The target is a DC1 domain-containing protein from Musaceae.

Target sequence: MTRIRHFTHPNCVLTLTCQQSFICNGCGVAGYGNSYRCNRCDFDLHESCAKCPQSISCSMHCHSLTLTQSGGCRTCSVCCQTTSQLVYQCGPCGFVAHPLCVQGRRC

Starting antibody Fv, numbered sequentially along each chain: VH: QITLKESGPTLVKPTQTLTLTCTFSGFSPNAPFNLDSWIRQPPGKALEWLASIGLFGDKYYNPSLKSRLTVTKDTSKNQVVLTMTNMDPVDTATYYCARLTEYGEFYWGQGTLVTVSS VL: DIQMTQSPSSLSTSVGDRVTITCRASQDIERDVAWYQQKPGKAPKLLIYDATTLRSGVASRFSGSGSGTDFTFTISSLQPEDVATYFCQQEYNTRFTFGQGTKLEIK

The predicted pose of the binder on its target:
Amino acid sequence: MTRIRHFTHPNCVLTLTCQQSFICNGCGVAGYGNSYRCNRCDFDLHESCAKCPQSISCSMHCHSLTLTQSGGCRTCSVCCQTTSQLVYQCGPCGFVAHPLCVQGRRC
Amino acid sequence: QITLKESGPTLVKPTQTLTLTCTFSGFSPNAPFNLDSWIRQPPGKALEWLASIGLFGDKYYNPSLKSRLTVTKDTSKNQVVLTMTNMDPVDTATYYCARLTEYGEFYWGQGTLVTVSS
Amino acid sequence: DIQMTQSPSSLSTSVGDRVTITCRASQDIERDVAWYQQKPGKAPKLLIYDATTLRSGVASRFSGSGSGTDFTFTISSLQPEDVATYFCQQEYNTRFTFGQGTKLEIK
Repeated sequence: MTRIRHFTHPNCVLTLTCQQSFICNGCGVAGYGNSYRCNRCDFDLHESCAKCPQSISCSMHCHSLTLTQSGGCRTCSVCCQTTSQLVYQCGPCGFVAHPLCVQGRRC
Repeated sequence: QITLKESGPTLVKPTQTLTLTCTFSGFSPNAPFNLDSWIRQPPGKALEWLASIGLFGDKYYNPSLKSRLTVTKDTSKNQVVLTMTNMDPVDTATYYCARLTEYGEFYWGQGTLVTVSS
Repeated sequence: DIQMTQSPSSLSTSVGDRVTITCRASQDIERDVAWYQQKPGKAPKLLIYDATTLRSGVASRFSGSGSGTDFTFTISSLQPEDVATYFCQQEYNTRFTFGQGTKLEIK
């Protein structure tokens, strides 16, 4: 889908745009190639970040993880690097991770 | 089966508070965007947006009516609630709830006519 | 707020005729326009979104075009069941605004 709306940027439509490089405004990690972009706001998301389901299970944690927008300034439980606003978390357990780290990709 | 259903009173007296509930069903629980809106249409007139609430509870109000409107959501019941205070006969309209999806489609309820009369 | 000015306000034409309705936005809204059909006593029915995308199940005689500030809705060959009011909506921001409508009748 070439045009989508996402809860991280509800004010405008994001358009799939081919770029050499960008910084994802969701997870804070560099990206290359396609991004979902709002040129007006200079806002970019990884394709994978834009397509993250609200809830997932993964082998790195025994409970469901929930996608949230308030994950900034925390430490990823998978890669140990700082997180940005978009993370998967288990609130009761304190597990927090980059979307890319939960999907088997390093941030 | 995607459905939206408005419920609430069809007759309200001037100065009373209107409360309307919209119940959603058939939508994907994992969508990365929803914007749920209340929109009214006075008889024979254009549609007017009232209020919206986003996936994580972010709220948006029509500035000309903001002091009279409250929108809330209960995700466990798949419901969005509009409260509009100090109703007046000019507020007589069909009230719709509608959902904007991540793909830019608006889905509409059937609407409910609310008459404000003494 | 973004004003959506629609023309004409009413139109009377014959079965089989091409129908054109225009909508002008008070600012550049890219292609964030939807077109609706509304029959008396019924909810609006979405026909077109993103200016040109025909909604699934909508007849192919309906089409949309335009970007920026000027948008056009077309019925290629008017049918008796197309008698209704048609209007545009901007979806560019969260403060949605609507055209005043075009009442379409058959001679």

Nothing here is measured in a lab: the structures are computed, and each effect is judged from the predicted interface.

## Variant 1: VL E91D

VL E91, in CDR-L3, hydrogen-bonds through its backbone to target R5. In our computational screen, shortening it to aspartate is predicted to leave binding unchanged. VL D91 keeps the backbone bond and adds a salt bridge to the same arginine, but the attraction may only repay the cost of stripping water from the charges. The starting design remains the running best.

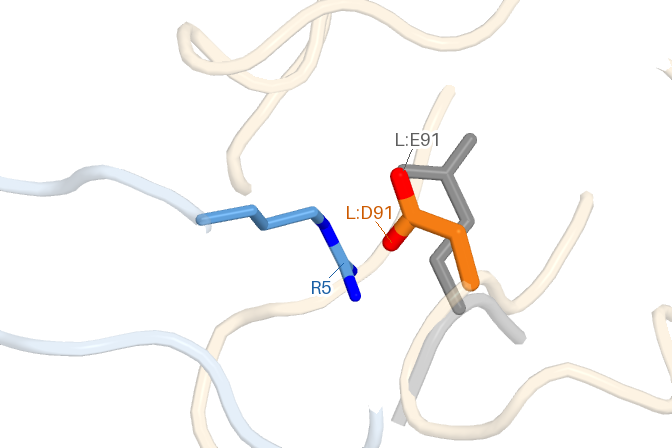
VL E91D beside target R5, with the old side chain in gray, the new one in orange and the target in blue. Here and below, any dashes link polar atoms that lie close in one sampled model; the text follows the consensus of the predictions, so the two can differ.

## Variant 2: VL D32N

VL D32, in CDR-L1, forms a salt bridge with R3 on a target strand. Next to the running best, the D32N variant is predicted to bind equally well. The asparagine hydrogen-bonds to target R3, and VH N30 gains a backbone bond with target Q54. A neutral polar partner appears sufficient for this arginine.

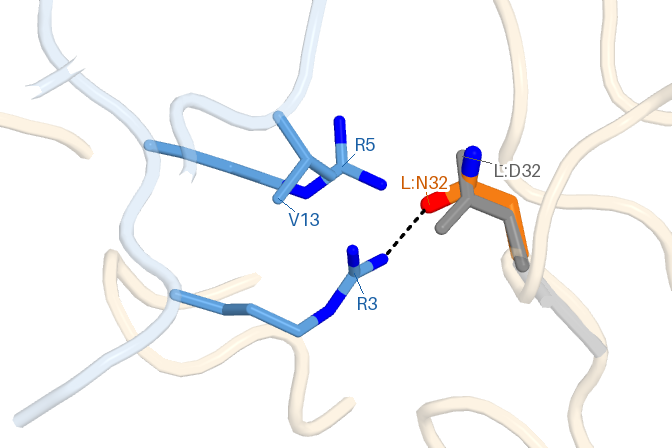
VL D32N with target R3, R5 and V13.

## Variant 3: VH N30S

VH N30, in CDR-H1, rests against P53 in a target loop. The binder with N30S matches the running best in predicted binding. Serine only grazes target Q54, and VH P29 loses its backbone bond to that residue, so the lost contacts probably contribute little.

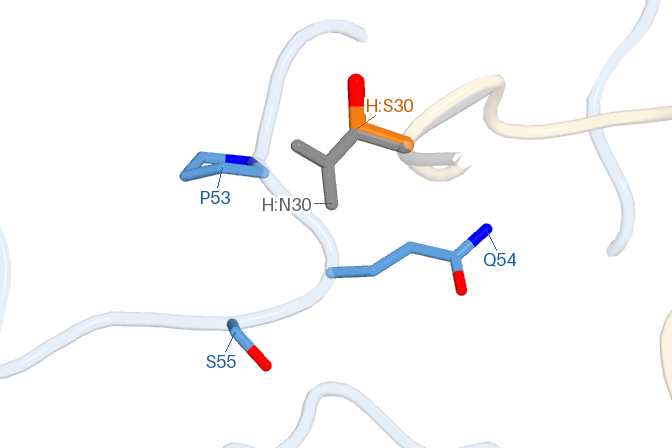
VH N30S near target P53, Q54 and S55.

## Variant 4: VH G104M

VH G104, in CDR-H3, has no side chain and hardly reaches target R5. Placing methionine here is predicted to leave binding unchanged. The new side chain lies against target I4, R5 and V13, while VH N30 gains a backbone bond with target Q54. The cost of immobilizing a flexible methionine may cancel the benefit of its packing.

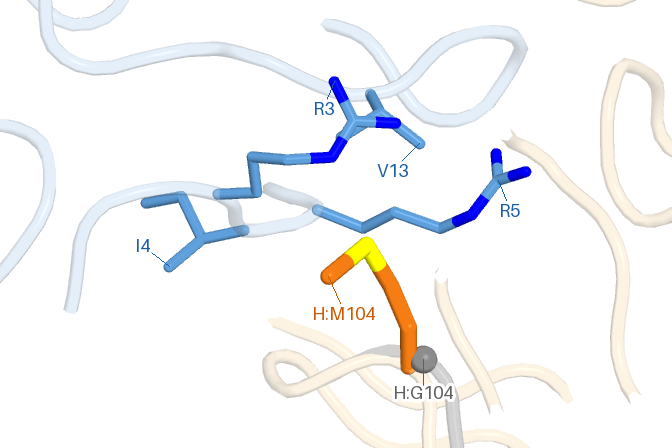
VH G104M among target R3, I4, R5 and V13.

## Variant 5: VH Y60G

VH Y60, in CDR-H2, makes only glancing contact with target P10. Next to the running best, the Y60G variant is expected to bind equally well. Glycine has no lasting contact with the target, and elsewhere VL D50 settles against target R3. The aromatic ring seems dispensable at this edge of the site.

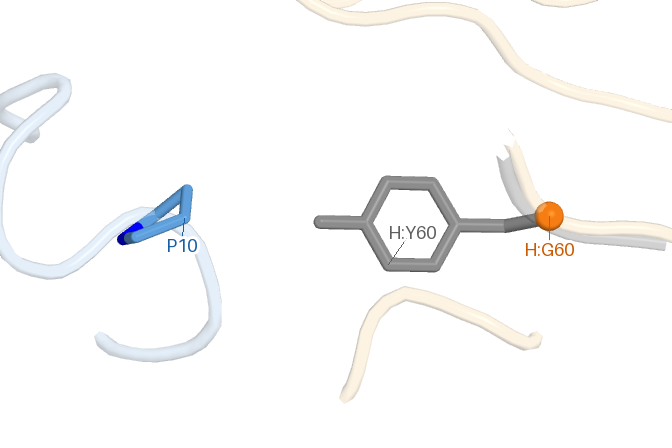
VH Y60G near target P10.

## Variant 6: VH A31L

VH A31, in CDR-H1, uses its backbone to hydrogen-bond to target Q54. The binder with A31L matches the running best in modelled binding. Leucine meets target I4 and K51, and VH P32 gains packing against target F7, but the backbone bonds from VH positions 29 and 31 to target Q54 disappear. This looks like an even trade of hydrogen bonding for packing.

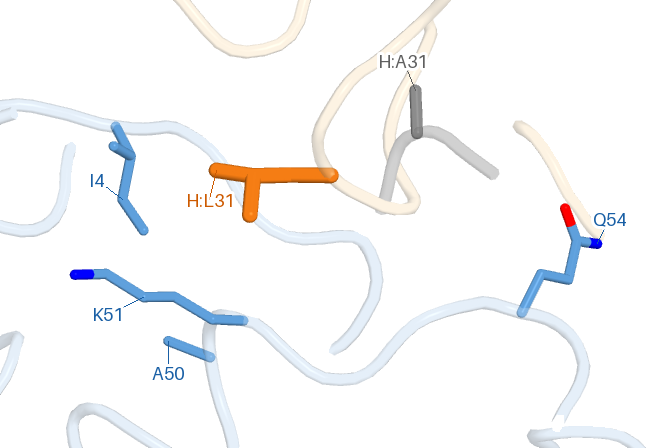
VH A31L with target I4, A50, K51 and Q54.

## Variant 7: VH G104N

The running best is still the starting design, in which VH G104 just brushes target R5. In our computational screen, G104N is predicted to strengthen binding. Asparagine forms a hydrogen bond to target R5, and its amide oxygen is a natural acceptor for arginine. Since methionine brings no gain here, a well-placed polar group probably matters more than filling space. The change is carried forward.

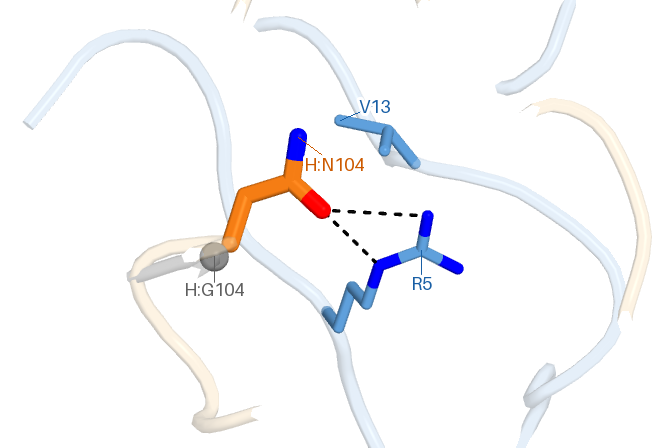
VH G104N beside target R5 and V13.

## Variant 8: VH L100R

VH L100, in CDR-H3, lies against target R5. Next to the running best, the L100R variant is predicted to bind worse. Arginine preserves the packing, and VH Y103 gains contact with target I4, but a positive charge now sits close to that of target R5. Repulsion is a likely cause, perhaps along with the loss of leucine's fit.

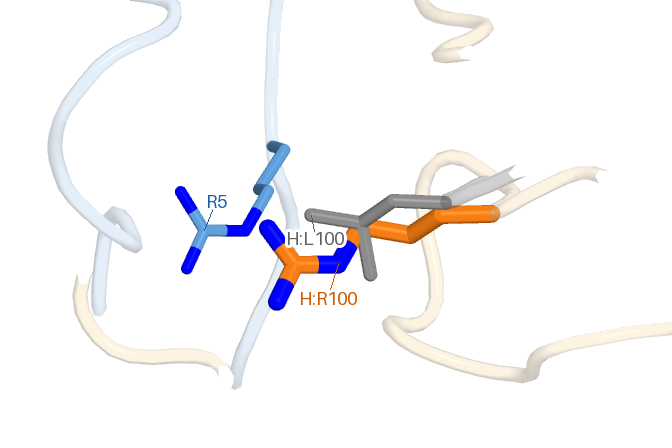
VH L100R beside target R5.

## Variant 9: VH D58P

VH D58, in CDR-H2, skims target P10. The binder with D58P is predicted to match the running best. Proline makes no persistent target contact, which suggests that the aspartate's charge is not needed and that the loop tolerates a more constrained backbone. The change is not kept.

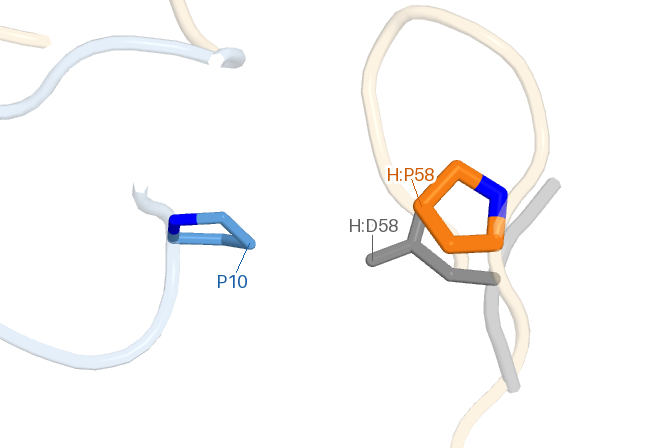
VH D58P near target P10.

## Variant 10: VH F56Q

VH F56, in CDR-H2, sits against F7 in a target loop. In our computational screen, F56Q is predicted to strengthen binding greatly. Glutamine still contacts target F7. Nearby, VH L55 gains packing against target Q54, and VH N30 gains contact with target P53 and a backbone bond with target Q54, although VL Y92 loses a hydrogen bond to target R40.

A slimmer, more flexible side chain may let both VH loops seat better, so an aromatic target residue need not call for an aromatic partner. F56Q joins VH G104N in the running best.

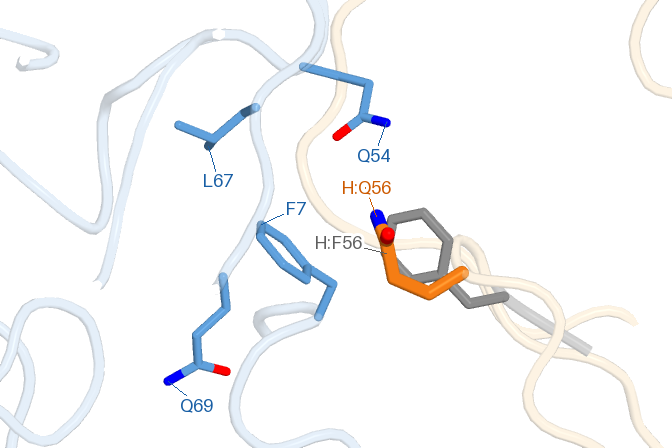
VH F56Q with target F7, Q54, L67 and Q69.

## Variant 11: VL D32K

In the running best, VL D32 forms salt bridges with target R3 and R40. Next to that design, the D32K variant is predicted to bind far worse. No reliable bound arrangement emerges, so its contacts cannot be described. Lysine would put a positive charge near both arginines. Given that asparagine is tolerated in the starting design, repulsion is a likelier explanation than loss of the acid alone.

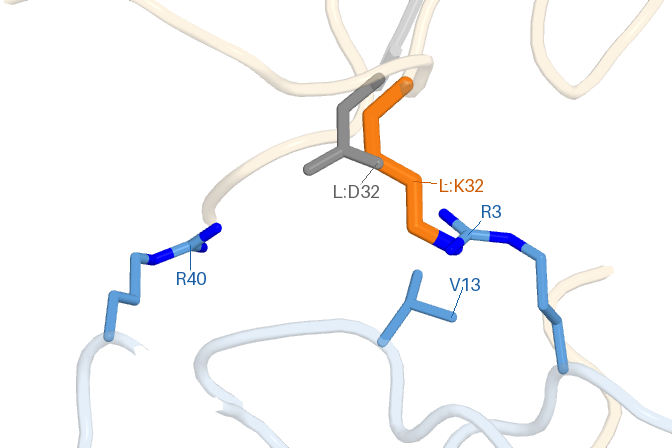
VL D32K laid onto the earlier design's pose, with target R3, V13 and R40.

## Variant 12: VH L100S

VH L100 offers target R5 a nonpolar surface to lean on. The binder with L100S underperforms the running best in predicted binding. Serine has no stable contact with the target, presumably because it is too short. New contacts from VH Y103 to target I4 and from VL Y92 to target R40 do not appear to compensate.

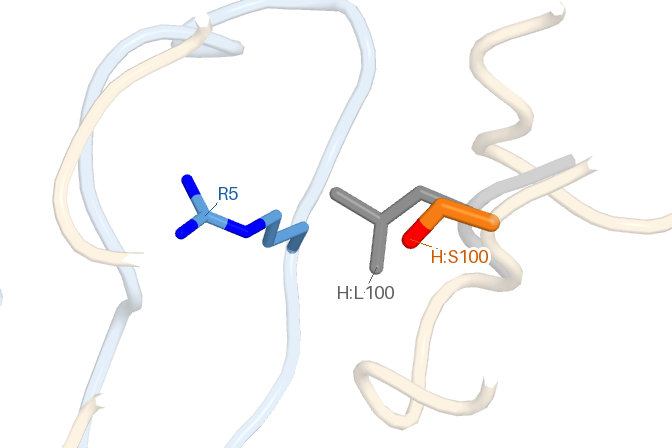
VH L100S with target R5.

## Variant 13: VH L55K

VH L55, in CDR-H2, nestles against target F7 and Q54. Replacing it with lysine is predicted to weaken binding. Lysine retains the contact with target Q54 but loses the one with target F7. A branched hydrocarbon probably covers that ring better than a flexible chain whose charged tip prefers water.

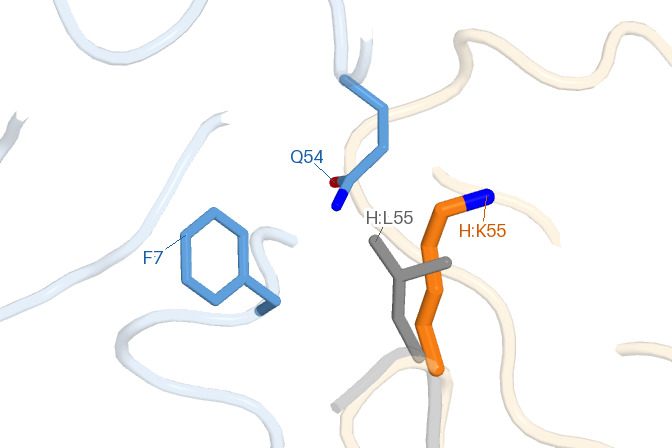
VH L55K beside target F7 and Q54.

## Variant 14: VH L100Y

This change puts a tyrosine where VH L100 meets target R5. Next to the running best, the L100Y variant is expected to bind far worse. Yet tyrosine both touches and hydrogen-bonds to target R5, VH Y103 reaches target I4, and VL Y92 gains a hydrogen bond to target R40. These contacts do not explain the result, though the ring may be too bulky for a space that suits leucine.

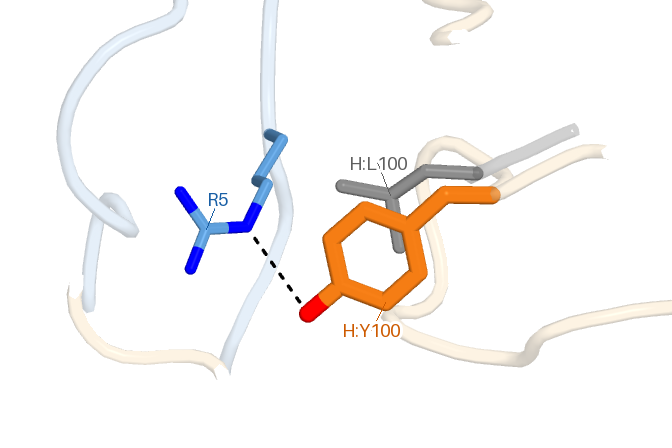
VH L100Y next to target R5.

## Variant 15: VH N30H

VH N30 now touches target P53, pairs backbone to backbone with target Q54 and hydrogen-bonds to the backbone of target S55. The binder with N30H matches the running best in computed binding. Histidine keeps those bonds and trades the proline contact for a further hydrogen bond to target S55. As with serine, side-chain identity seems to matter little here, and asparagine stays.

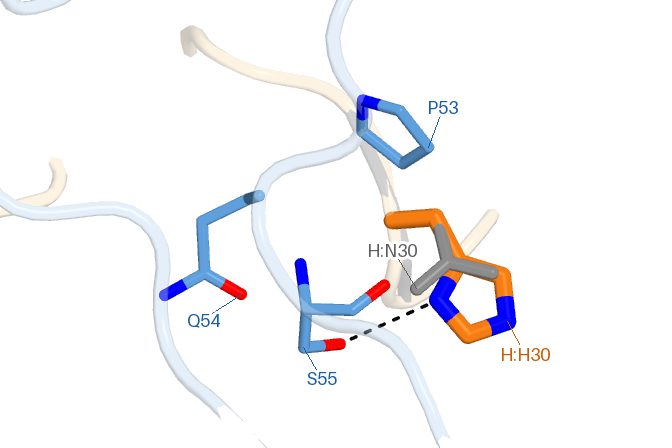
VH N30H along target P53, Q54 and S55.

## Variant 16: VH P32T

VH P32, in CDR-H1, presses against target H6 and shares a backbone hydrogen bond with target F7. In our computational screen, P32T is predicted to weaken binding. Threonine keeps the bond but loses the packing. VH N30 also loses its contact with target P53 and its backbone bond with target Q54, while VL Y92 gains a hydrogen bond to target R40. Proline's ring may both supply a contact surface and hold the loop in shape for its neighbours.

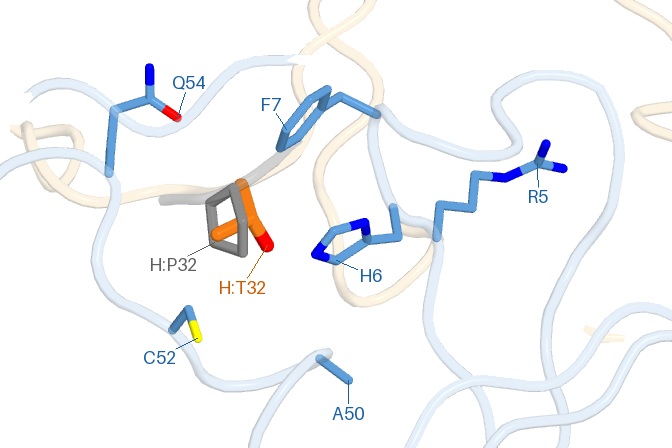
VH P32T with target R5, H6, F7 and Q54.

## Variant 17: VH F33M

VH F33, in CDR-H1, lies across target R5, H6 and P10. Next to the running best, the F33M variant is predicted to bind worse. Methionine touches the same residues, and the only contact lost is the packing of VL D50 against target R3, so the contacts offer little explanation. A flat, rigid ring may fit this patch more closely than a flexible chain does.

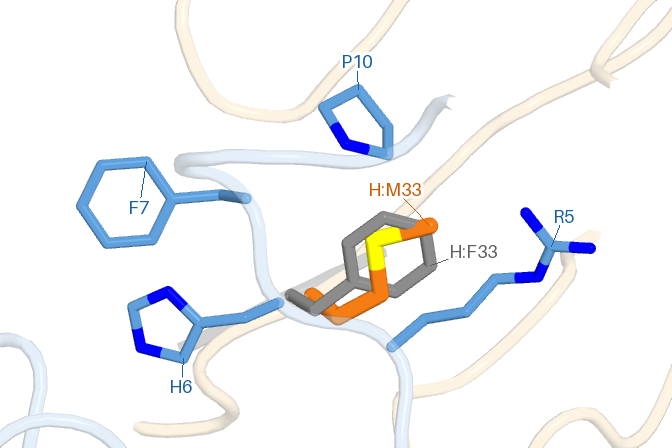
VH F33M with target R5, H6, F7 and P10.

## Variant 18: VH D58Y

VH D58 sits at the rim of the site, in marginal contact with target P10. The binder with D58Y is predicted to underperform the running best. Tyrosine finds no consistent partner on the target, and VL E30 loses its salt bridge with target R40. Since proline is tolerated here, added bulk that shifts the binder is a more plausible cause than lost charge, though the link is uncertain.

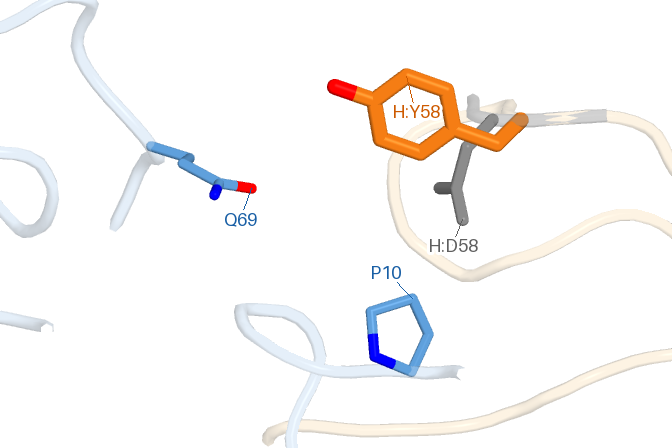
VH D58Y near target P10 and Q69.

## What this target wants from a binder

The best design of the series carries VH G104N and VH F56Q. It is predicted to bind far better than the start, with moderate confidence in its modelled interface.

Final sequence: VH: QITLKESGPTLVKPTQTLTLTCTFSGFSPNAPFNLDSWIRQPPGKALEWLASIGLQGDKYYNPSLKSRLTVTKDTSKNQVVLTMTNMDPVDTATYYCARLTEYNEFYWGQGTLVTVSS VL: DIQMTQSPSSLSTSVGDRVTITCRASQDIERDVAWYQQKPGKAPKLLIYDATTLRSGVASRFSGSGSGTDFTFTISSLQPEDVATYFCQQEYNTRFTFGQGTKLEIK

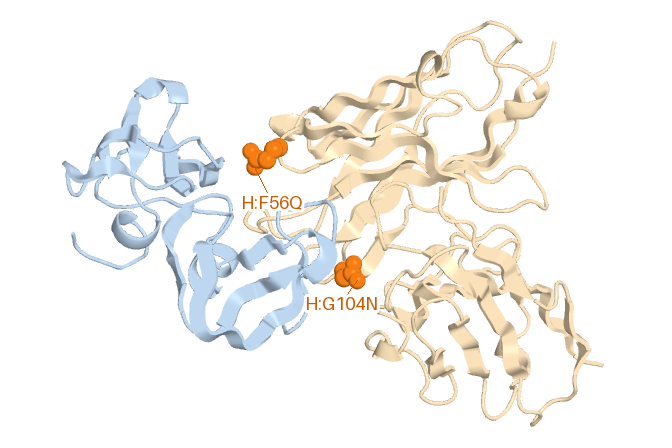
The whole final complex, with the target in pale blue, the binder in pale orange and the side chains changed by VH F56Q and VH G104N as orange spheres.

Around target R5, the predictions favor a medium-sized nonpolar side chain at VH 100 and a compact hydrogen-bonding one at VH 104. Leucine outranks the smaller, aromatic and positive alternatives tried at VH 100, while asparagine helps at VH 104 and methionine does not. The backbones of VH E102 and VL E91 also hold this arginine.

Along the target loop from H6 to P10, they favor proline at VH 32, an aromatic ring at VH 33, leucine at VH 55 and, strongly, glutamine over phenylalanine at VH 56. Target R3 and R40 face an acidic patch made of VL E30, D32 and D50, where VL 32 is best kept acidic or neutral and polar.

VH 30, 31 and 60 and VL 91 tolerate the changes tried without improving. The predictions argue against positive charge at VL 32, VH 55 or VH 100, and against a bulky ring at VH 58 or VH 100. Throughout, they favor a suitable size, shape and charge over simply adding contacts.